# Reading mutations in a nanobody designed against an IS1 family transposase

The target is an IS1 family transposase from Flavobacteriaceae, possibly a single domain of it.

Target sequence: MKYIHCKVFGHDFYISRHVTNFVKEYTCNNCKKEFTTDSSGNITALTPKFKEINQVLGNIHNRRITKARKKLNSDLNLLAFKH

Starting nanobody (numbered sequentially, not by an antibody scheme): QVQLVESGGGLVQPGGSLRLSCAASGFTIDDAAMGWYRQAPGKQRELVARFIGSVVALYADSVKGRFTISGDNAKNTVYLQMNSLKPEDTAVYYCNADLGFFGPYDDEYNYWGQGTQVTVSS

Folding the sequences together gives this model.
């Protein structure tokens, strides 16, 4: 039974989703249970509440990436005019 | 620049209610993990409630069912409605904005209000 194996030997995680640069979702290769990084960096069960939190965090992360890409493109255009 | 301005603290009898406000500037509250923390004398500052991206509310077990965190994006303001207040709720309440929730330098991206005193006493 995979549950007993993880209880005795611990979980064997792979990253199943990158929510942000810091917050990850993990799945155990053995028992298939899902986990996530909480806001303090600790690993905890990926409950329905944490799935809701991670969706919001992912949306904020993507919005910030989009803003950063637009600023970089603007700065590169300004640098091109300095020649 | 980021600023948080708290209001609404005061003296109240047990069983009473207060509503705290935190007006934010320099960022929009839907782009942050907003929160209320409290600190009683001689104790560590503790999380009371968190409002992530103006969508997800989280509460400490000690306040569940009594406190409600909410926000008004148009006013860029977060609220803490405190009902059924008890003497153990007496503390300085701080508004917090965590704009660095996604990075390793949380202190550089964490902003705090000055605090507002809440006193629950007979």
């Amino acid at each position: 039974m995979k549950y007993i194996h993880c209880k005795v030997f611990g979980h064997d995680f792979y990253i199943s989703r990158h929510v942000t640069n810091f917050v990850k979702e993990y799945t155990c290769n053995n028992c298939k249970k899902e986990f996530t990084t909480d806001s303090s960096g600790n690993i905890t069960a990926l409950t329905p509440k944490f799935k809701e939190i991670n969706q919001v965090l992912g949306n904020i992360h993507n919005r910030r990436i989009t803003k950063a890409r637009k600023k970089l493109n603007s700065d590169l255009n300004l640098l091109a005019f300095k020649h | 620049q980021v600023q948080l301005v708290e209001s609404g603290g005061g003296l109240v009898q047990p069983g009473g209610s207060l509503r705290l406000s935190c007006a934010a500037s320099g960022f929009t509250i839907d782009d942050a993990a907003m929160g209320w923390y409290r600190q009683a004398p001689g104790k560590q500052r503790e999380l009371v409630a968190r409002f992530i991206g103006s969508v997800v509310a989280l509460y400490a077990d000690s306040v569940k069912g009594r406190f409600t965190i909410s926000g008004d994006n148009a006013k860029n303001t977060v609220y803490l409605q405190m009902n059924s207040l008890k003497p153990e709720d007496t503390a300085v309440y701080y508004c917090n904005a965590d704009l660095g929730f996604f990075g390793p330098y949380d202190d550089e991206y964490n902003y705090w209000g000055q605090g507002t005193q809440v006193t629950v006493s007979s």

All structures and binding outcomes here are computed predictions, not measurements.

## Trial 1: A32V and F102Y

The pair A32V, in CDR1, and F102Y, in CDR3, is likely neutral for binding the target, relative to the starting design. Valine adds a little hydrophobic bulk and tyrosine adds a hydroxyl to the ring, but neither design settles into a reliable pose, so there are no contacts to interpret. The starting design remains the running best.

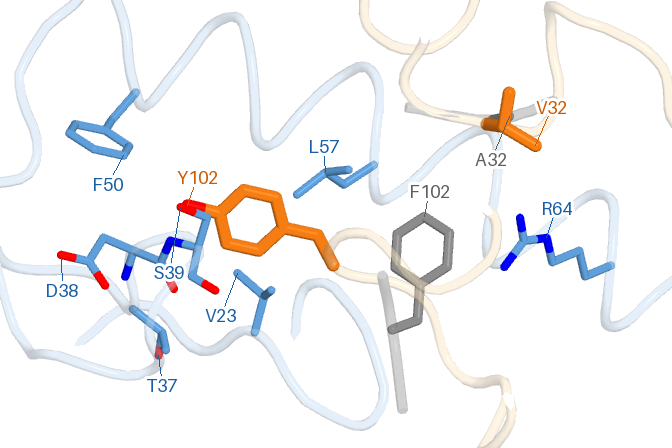
F102Y and A32V near target V23, S39 and L57, with old side chains in gray, new ones in orange and target residues in blue. Only one of the repeated predictions is pictured each time, with dashes for its possible hydrogen bonds; the text counts only contacts that most of the models share.

## Trial 2: D30E, A32V, A33I and F102Y

If the binder is given D30E, A32V and A33I in CDR1 and F102Y in CDR3, it will likely bind the target better. A well-defined pose now appears. The binder's I33 rests against L57 on a target helix, and its Y102 reaches that same leucine as well as target loop residues V23 and S39. Binder E30 only grazes target I60 and R63, and V32 grazes I60.

Since A32V and F102Y made little difference by themselves, the gain seems to need D30E, A33I or both. Isoleucine is an appealing explanation, as it can cover a leucine that alanine may not reach, but it is not tested alone. All four mutations are carried forward.

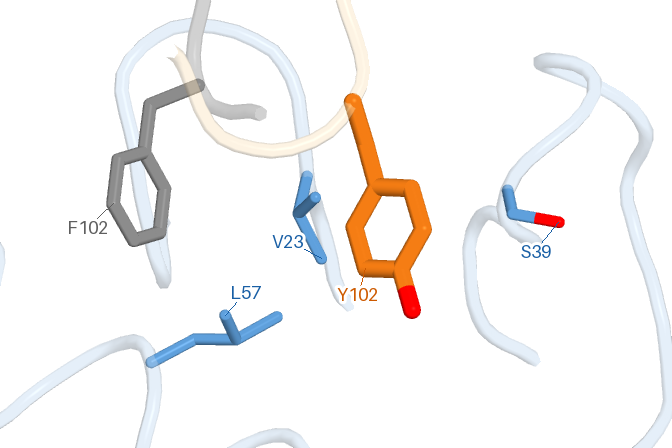
F102Y with target V23, S39 and L57, the old binder laid onto the new pose.

## Trial 3: L58T and Y102V

The variant with L58T in CDR2 and Y102V in CDR3, set against the running best, is predicted to be a weaker binder. Before the change, binder L58 lies against target K49 and I53, while Y102 spans target V23, S39 and L57. Afterwards the pose is uncertain. Valine may be too short to link loop and helix as tyrosine does, but this trial alone cannot separate the two mutations. Neither is kept.

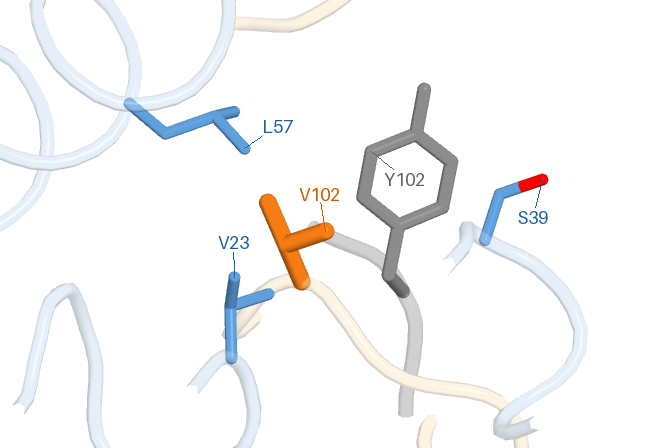
Y102V beside target V23, S39 and L57.

## Trial 4: V56F

With V56F in CDR2, the predicted affinity for the target falls. The binder's valine sits against target E52, and with phenylalanine the complex has no dependable pose. A compact side chain seems to suit this spot beside the helix better than a large ring does. The valine stays.

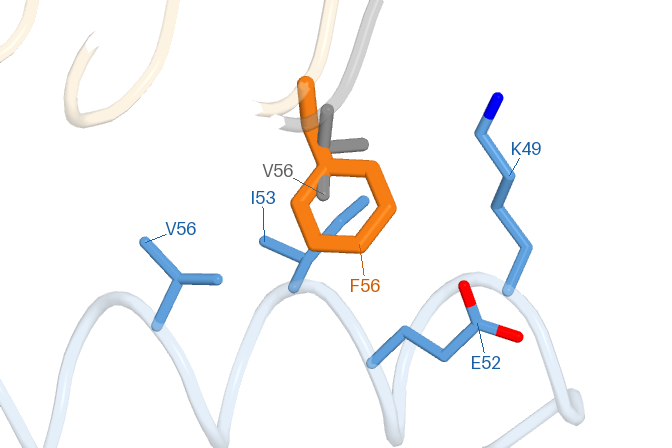
Binder mutation V56F near target K49, E52, I53 and V56.

## Trial 5: V56D and Y102Q

Combining V56D with Y102Q is likely, relative to the running best, strongly detrimental to binding. The pose is lost, and either mutation could be responsible. Aspartate would put a negative charge beside target E52, while glutamine would replace the ring that covers target V23 and L57 with a flexible, polar chain. Both are discarded.

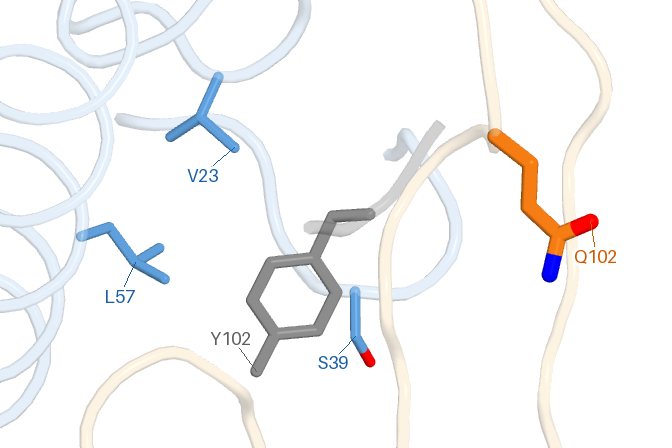
Y102Q with target V23, S39 and L57, the variant laid onto the earlier design's pose.

## Trial 6: P104W

If the binder is given P104W in CDR3, it will likely bind the target about as well as before. Proline touches target F22, and tryptophan keeps that contact while extending to target T37 and G41. Meanwhile, binder R50 loses its hydrogen bond to target S39. The gain and loss may cancel, or the added surface may simply be worth little. The running best keeps its proline.

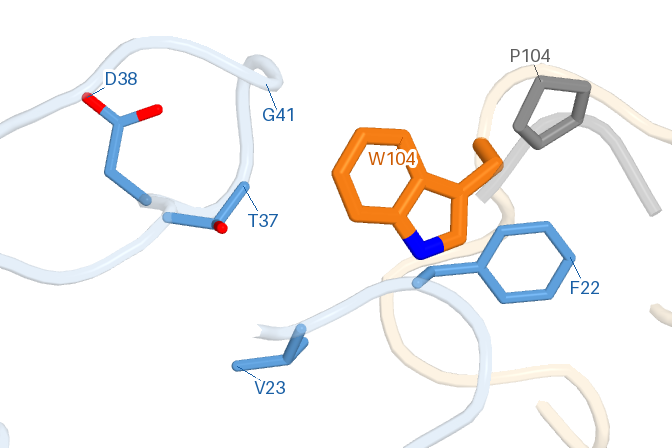
P104W among target F22, V23, T37, D38 and G41.

## Trial 7: I52N and Y102L

The variant with I52N in CDR2 and Y102L is predicted to be a much weaker binder than the running best. Binder I52 nestles against target I53, V56 and L57, a hydrophobic patch where asparagine's amide would probably find no hydrogen-bonding partner. Leucine at 102 stays hydrophobic but lacks tyrosine's reach and hydroxyl. No reliable pose remains to show which matters more, and both are dropped.

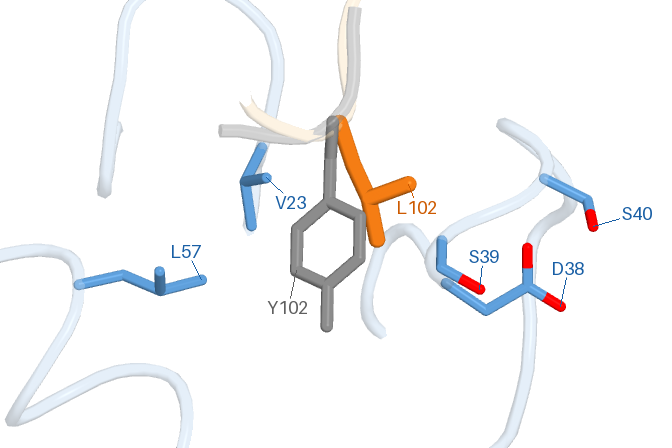
Y102L near target V23, S39 and L57, the variant laid onto the earlier design's pose.

## Trial 8: I33A, S54G, L58F and F101Y

With I33A, S54G, L58F and F101Y, spread over all three CDRs, the predicted affinity falls sharply. The pose dissolves. In the running best, binder I33 covers target L57, L58 meets target K49 and I53, and F101 lies across target L57, I60 and R64, while S54 has no steady partner. Shortening I33 or adding a hydroxyl to F101 could disturb the hydrophobic contact around L57, but the blame cannot be divided. None of the four is kept.

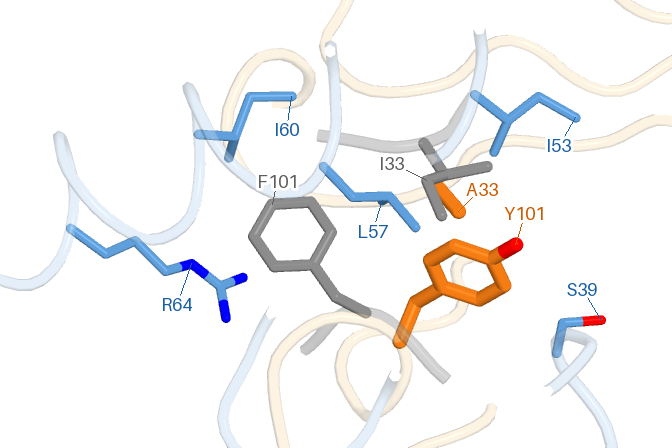
F101Y and I33A near target I53, L57, I60 and R64.

## Trial 9: D31Q

D31Q, in CDR1, is likely neutral for binding, relative to the running best. The binder's aspartate forms a salt bridge with target R63 and a backbone hydrogen bond with target R64. Glutamine gives up the salt bridge but keeps the backbone bond. This suggests the charge pairing contributes little here, as is common where water competes for charged groups. D31 stays for now.

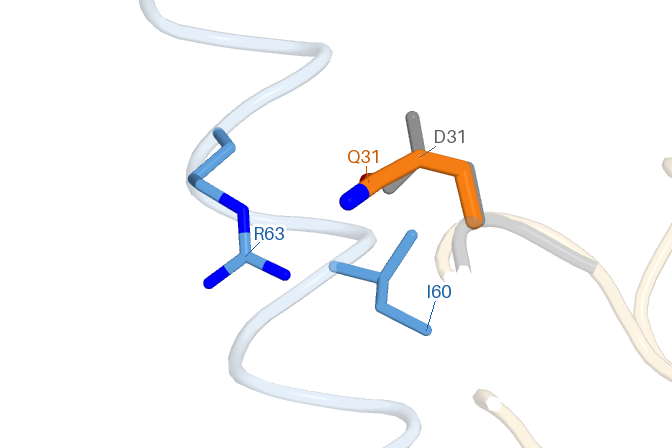
D31Q beside target I60 and R63.

## Trial 10: L58T

If the binder is given L58T alone, it will likely bind the target better. Threonine only brushes target K49 and I53, which leucine contacted more fully, and binder Y105 loses its contact with target F22. These losses do not explain the gain, though a smaller, more polar residue may sit more comfortably next to the lysine. L58T joins the running best.

This also clarifies trial 3, which began from the same design. Since L58T is favorable alone, Y102V is the likely cause of that decline.

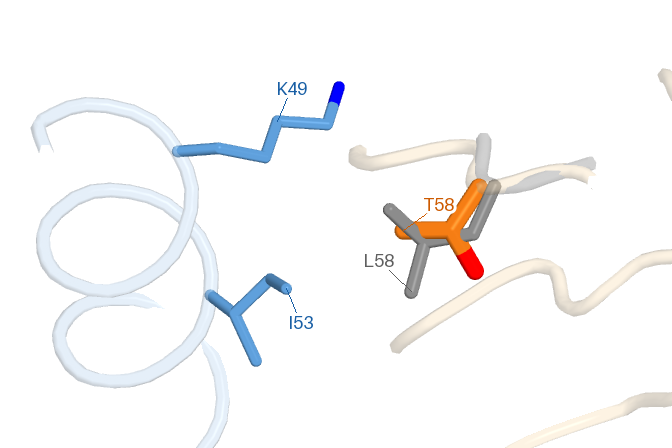
L58T beside target K49 and I53.

## Trial 11: I33Y

The I33Y variant, set against the running best, is predicted to be a much weaker binder. Isoleucine's contact with target L57 gives way to an unsettled complex. With only one mutation, the effect belongs to position 33, where tyrosine is probably too long or too polar to fit against the leucine. I33 is retained.

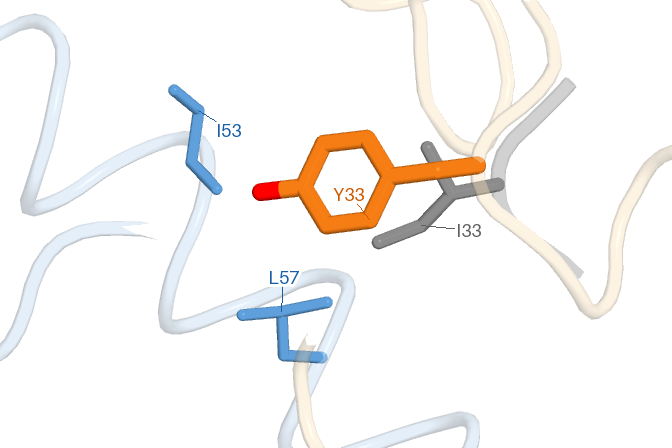
I33Y beside target I53 and L57.

## Trial 12: D31P and V56S

With D31P and V56S, the predicted affinity drops steeply. No trustworthy pose survives. Proline removes the salt bridge to target R63, but trial 9 suggests that loss is tolerable. More plausibly, its ring constrains CDR1 and disturbs the backbone bond to target R64, or serine gives up useful nonpolar contact with target E52. Neither mutation goes forward.

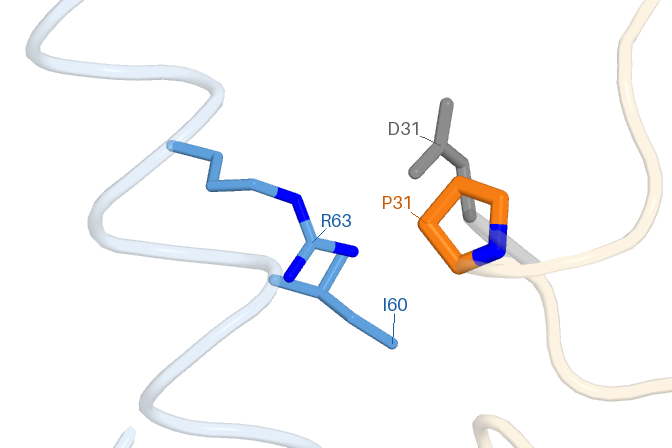
D31P with target I60 and R63, the variant laid onto the earlier design's pose.

## Trial 13: E30I

E30I is likely, relative to the running best, neutral for binding the target. Here the binder's glutamate makes a backbone hydrogen bond with target R63, and isoleucine makes it too, which may explain why such a different side chain is tolerated. Binder Y102 also slips away from target V23 with no clear cost. The running best keeps E30.

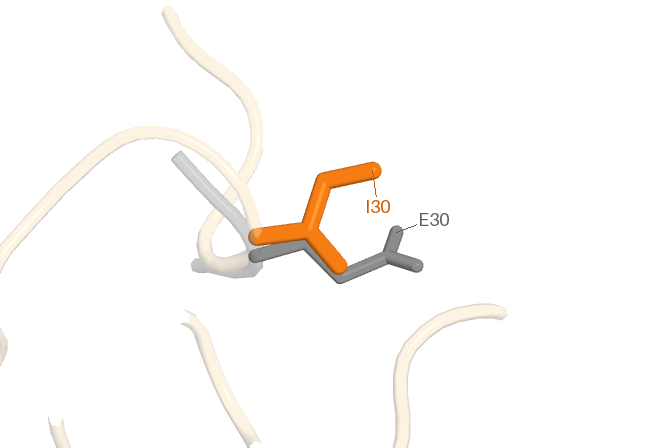
E30I, with no target residue close enough to be drawn.

## Trial 14: I33A, V56I, T58E and Y102F

If the binder is given I33A, V56I, T58E and Y102F, it will likely bind far worse. The pose becomes unreliable. Alanine shortens the side chain facing target L57, isoleucine enlarges the one against target E52, and glutamate brings a charge near target K49 and I53. Phenylalanine removes the hydroxyl from a ring lying by target F22, V23 and S39. I33A was also part of the decline in trial 8, which makes it a suspect without isolating it. All four are discarded.

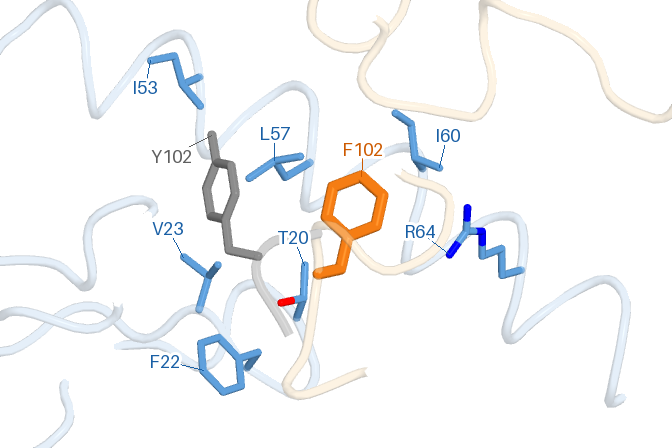
Y102F near target F22, V23 and L57, the variant laid onto the earlier design's pose.

## Trial 15: D31E and F101L

The variant with D31E and F101L, set against the running best, is predicted to be a much stronger binder. Binder E31 keeps aspartate's salt bridge to target R63 and backbone bond to target R64. Binder L101 keeps phenylalanine's contacts with target L57, I60 and R64, but no longer reaches target T20.

Such similar contacts do not account for so large a gain. Leucine may fit the helix surface more closely, or the longer glutamate may meet the arginine with less strain. Both mutations are carried forward and share the credit.

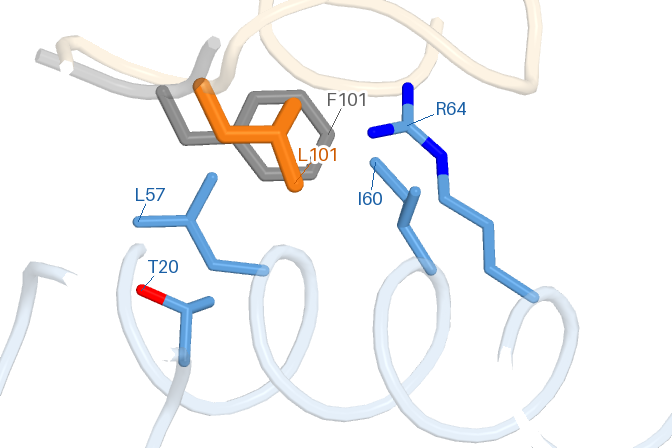
F101L among target T20, L57, I60 and R64.

## Trial 16: I52L, V55E, L101Y and Y102G

With I52L, V55E, L101Y and Y102G, the predicted affinity falls a long way. The pose is lost after changes all along the hydrophobic contact. In CDR2, leucine reshapes the side chain against target I53, V56 and L57, and glutamate places a charge against target V56. In CDR3, tyrosine puts a polar-tipped ring by target L57 and I60, while glycine removes the side chain covering target F22, V23, S39 and L57. Any of these could contribute, and none is kept.

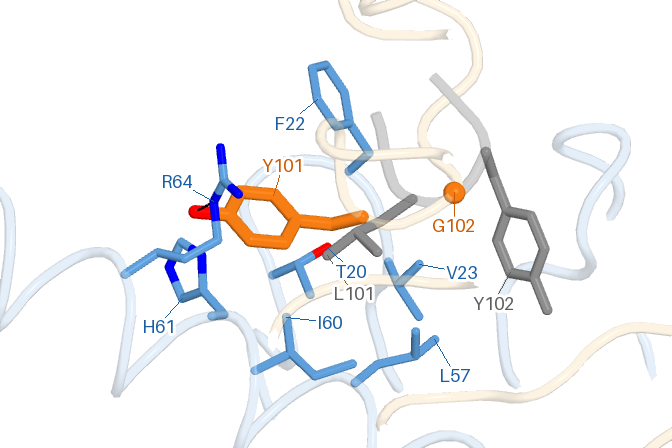
L101Y and Y102G near target F22, V23, L57, I60 and R64.

## Trial 17: E30R, R50N, V56Y and L99W

The set E30R, R50N, V56Y and L99W is likely, relative to the running best, strongly detrimental to binding. This time a pose persists. Binder R30 makes a backbone bond to target R63 but brings positive charge close to that arginine. In CDR2, N50 loses the hydrogen bond to target S39, and Y56 contacts target E52 and I53, where valine contacted target E52 and V56. In CDR3, W99 keeps the backbone bond to target R64 and also leans against that residue.

Elsewhere, binder Y102 gains target D38, but I33 loses target L57, T58 loses target I53, and A57 loses its backbone bond to target K49. Charge repulsion and a shift away from the helix may outweigh the added contacts, though no single mutation can be blamed. The running best is unchanged.

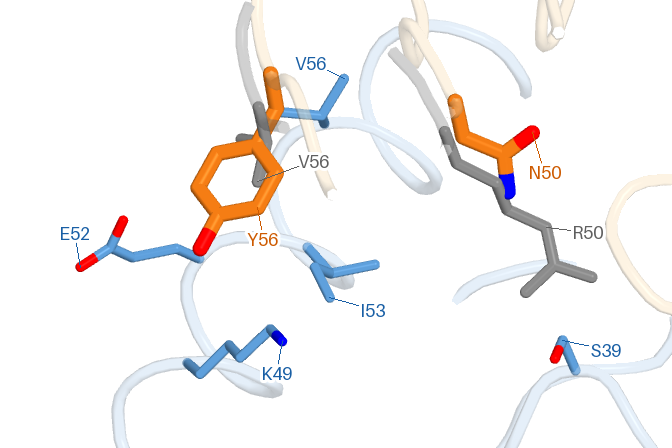
V56Y and R50N near target S39, K49, E52, I53 and V56.

## What this target wants from a binder

The best design overall comes from trial 15 and carries D30E, D31E, A32V, A33I, L58T, F101L and F102Y. It has a well-defined modelled interface and is predicted to bind far better than the start.

Final sequence: QVQLVESGGGLVQPGGSLRLSCAASGFTIEEVIMGWYRQAPGKQRELVARFIGSVVATYADSVKGRFTISGDNAKNTVYLQMNSLKPEDTAVYYCNADLGLYGPYDDEYNYWGQGTQVTVSS

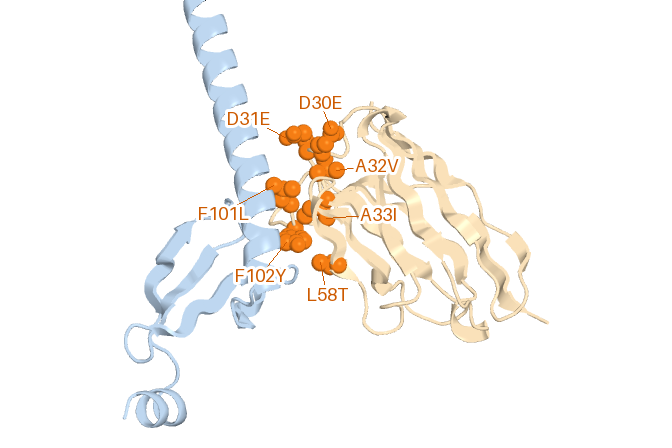
The final complex, with the target in pale blue, the binder in pale orange and side chains that differ from the start as orange spheres.

The predictions favor covering the target's hydrophobic helical surface, I53, V56, L57 and I60, with aliphatic side chains of moderate size. Binder I33, I52 and L101 converge on target L57, and binder V55 and V56 meet target V56. Tyrosine at binder position 102 links L57 to target loop residues F22, V23 and S39. Every substitution of that tyrosine accompanied a predicted decline, though always with other mutations.

Around this core, the predictions favor a compact valine at binder position 56, beside target E52, and threonine over leucine at 58. Binder R50 hydrogen-bonds to target S39, and backbone bonds join binder A57 to target K49 and binder E31 and L99 to target R64. Glutamate at 31 pairs with target R63, although glutamine was tolerated in an earlier design, as were isoleucine at 30 and tryptophan at 104.

The clearest things to avoid are tyrosine at binder position 33 and phenylalanine at 56, each predicted to weaken binding by itself, followed by valine at 102. With less certainty, the predictions also disfavor alanine at 33, tyrosine at 101, polar residues at 52 and 55, and like charges beside target E52 or R63.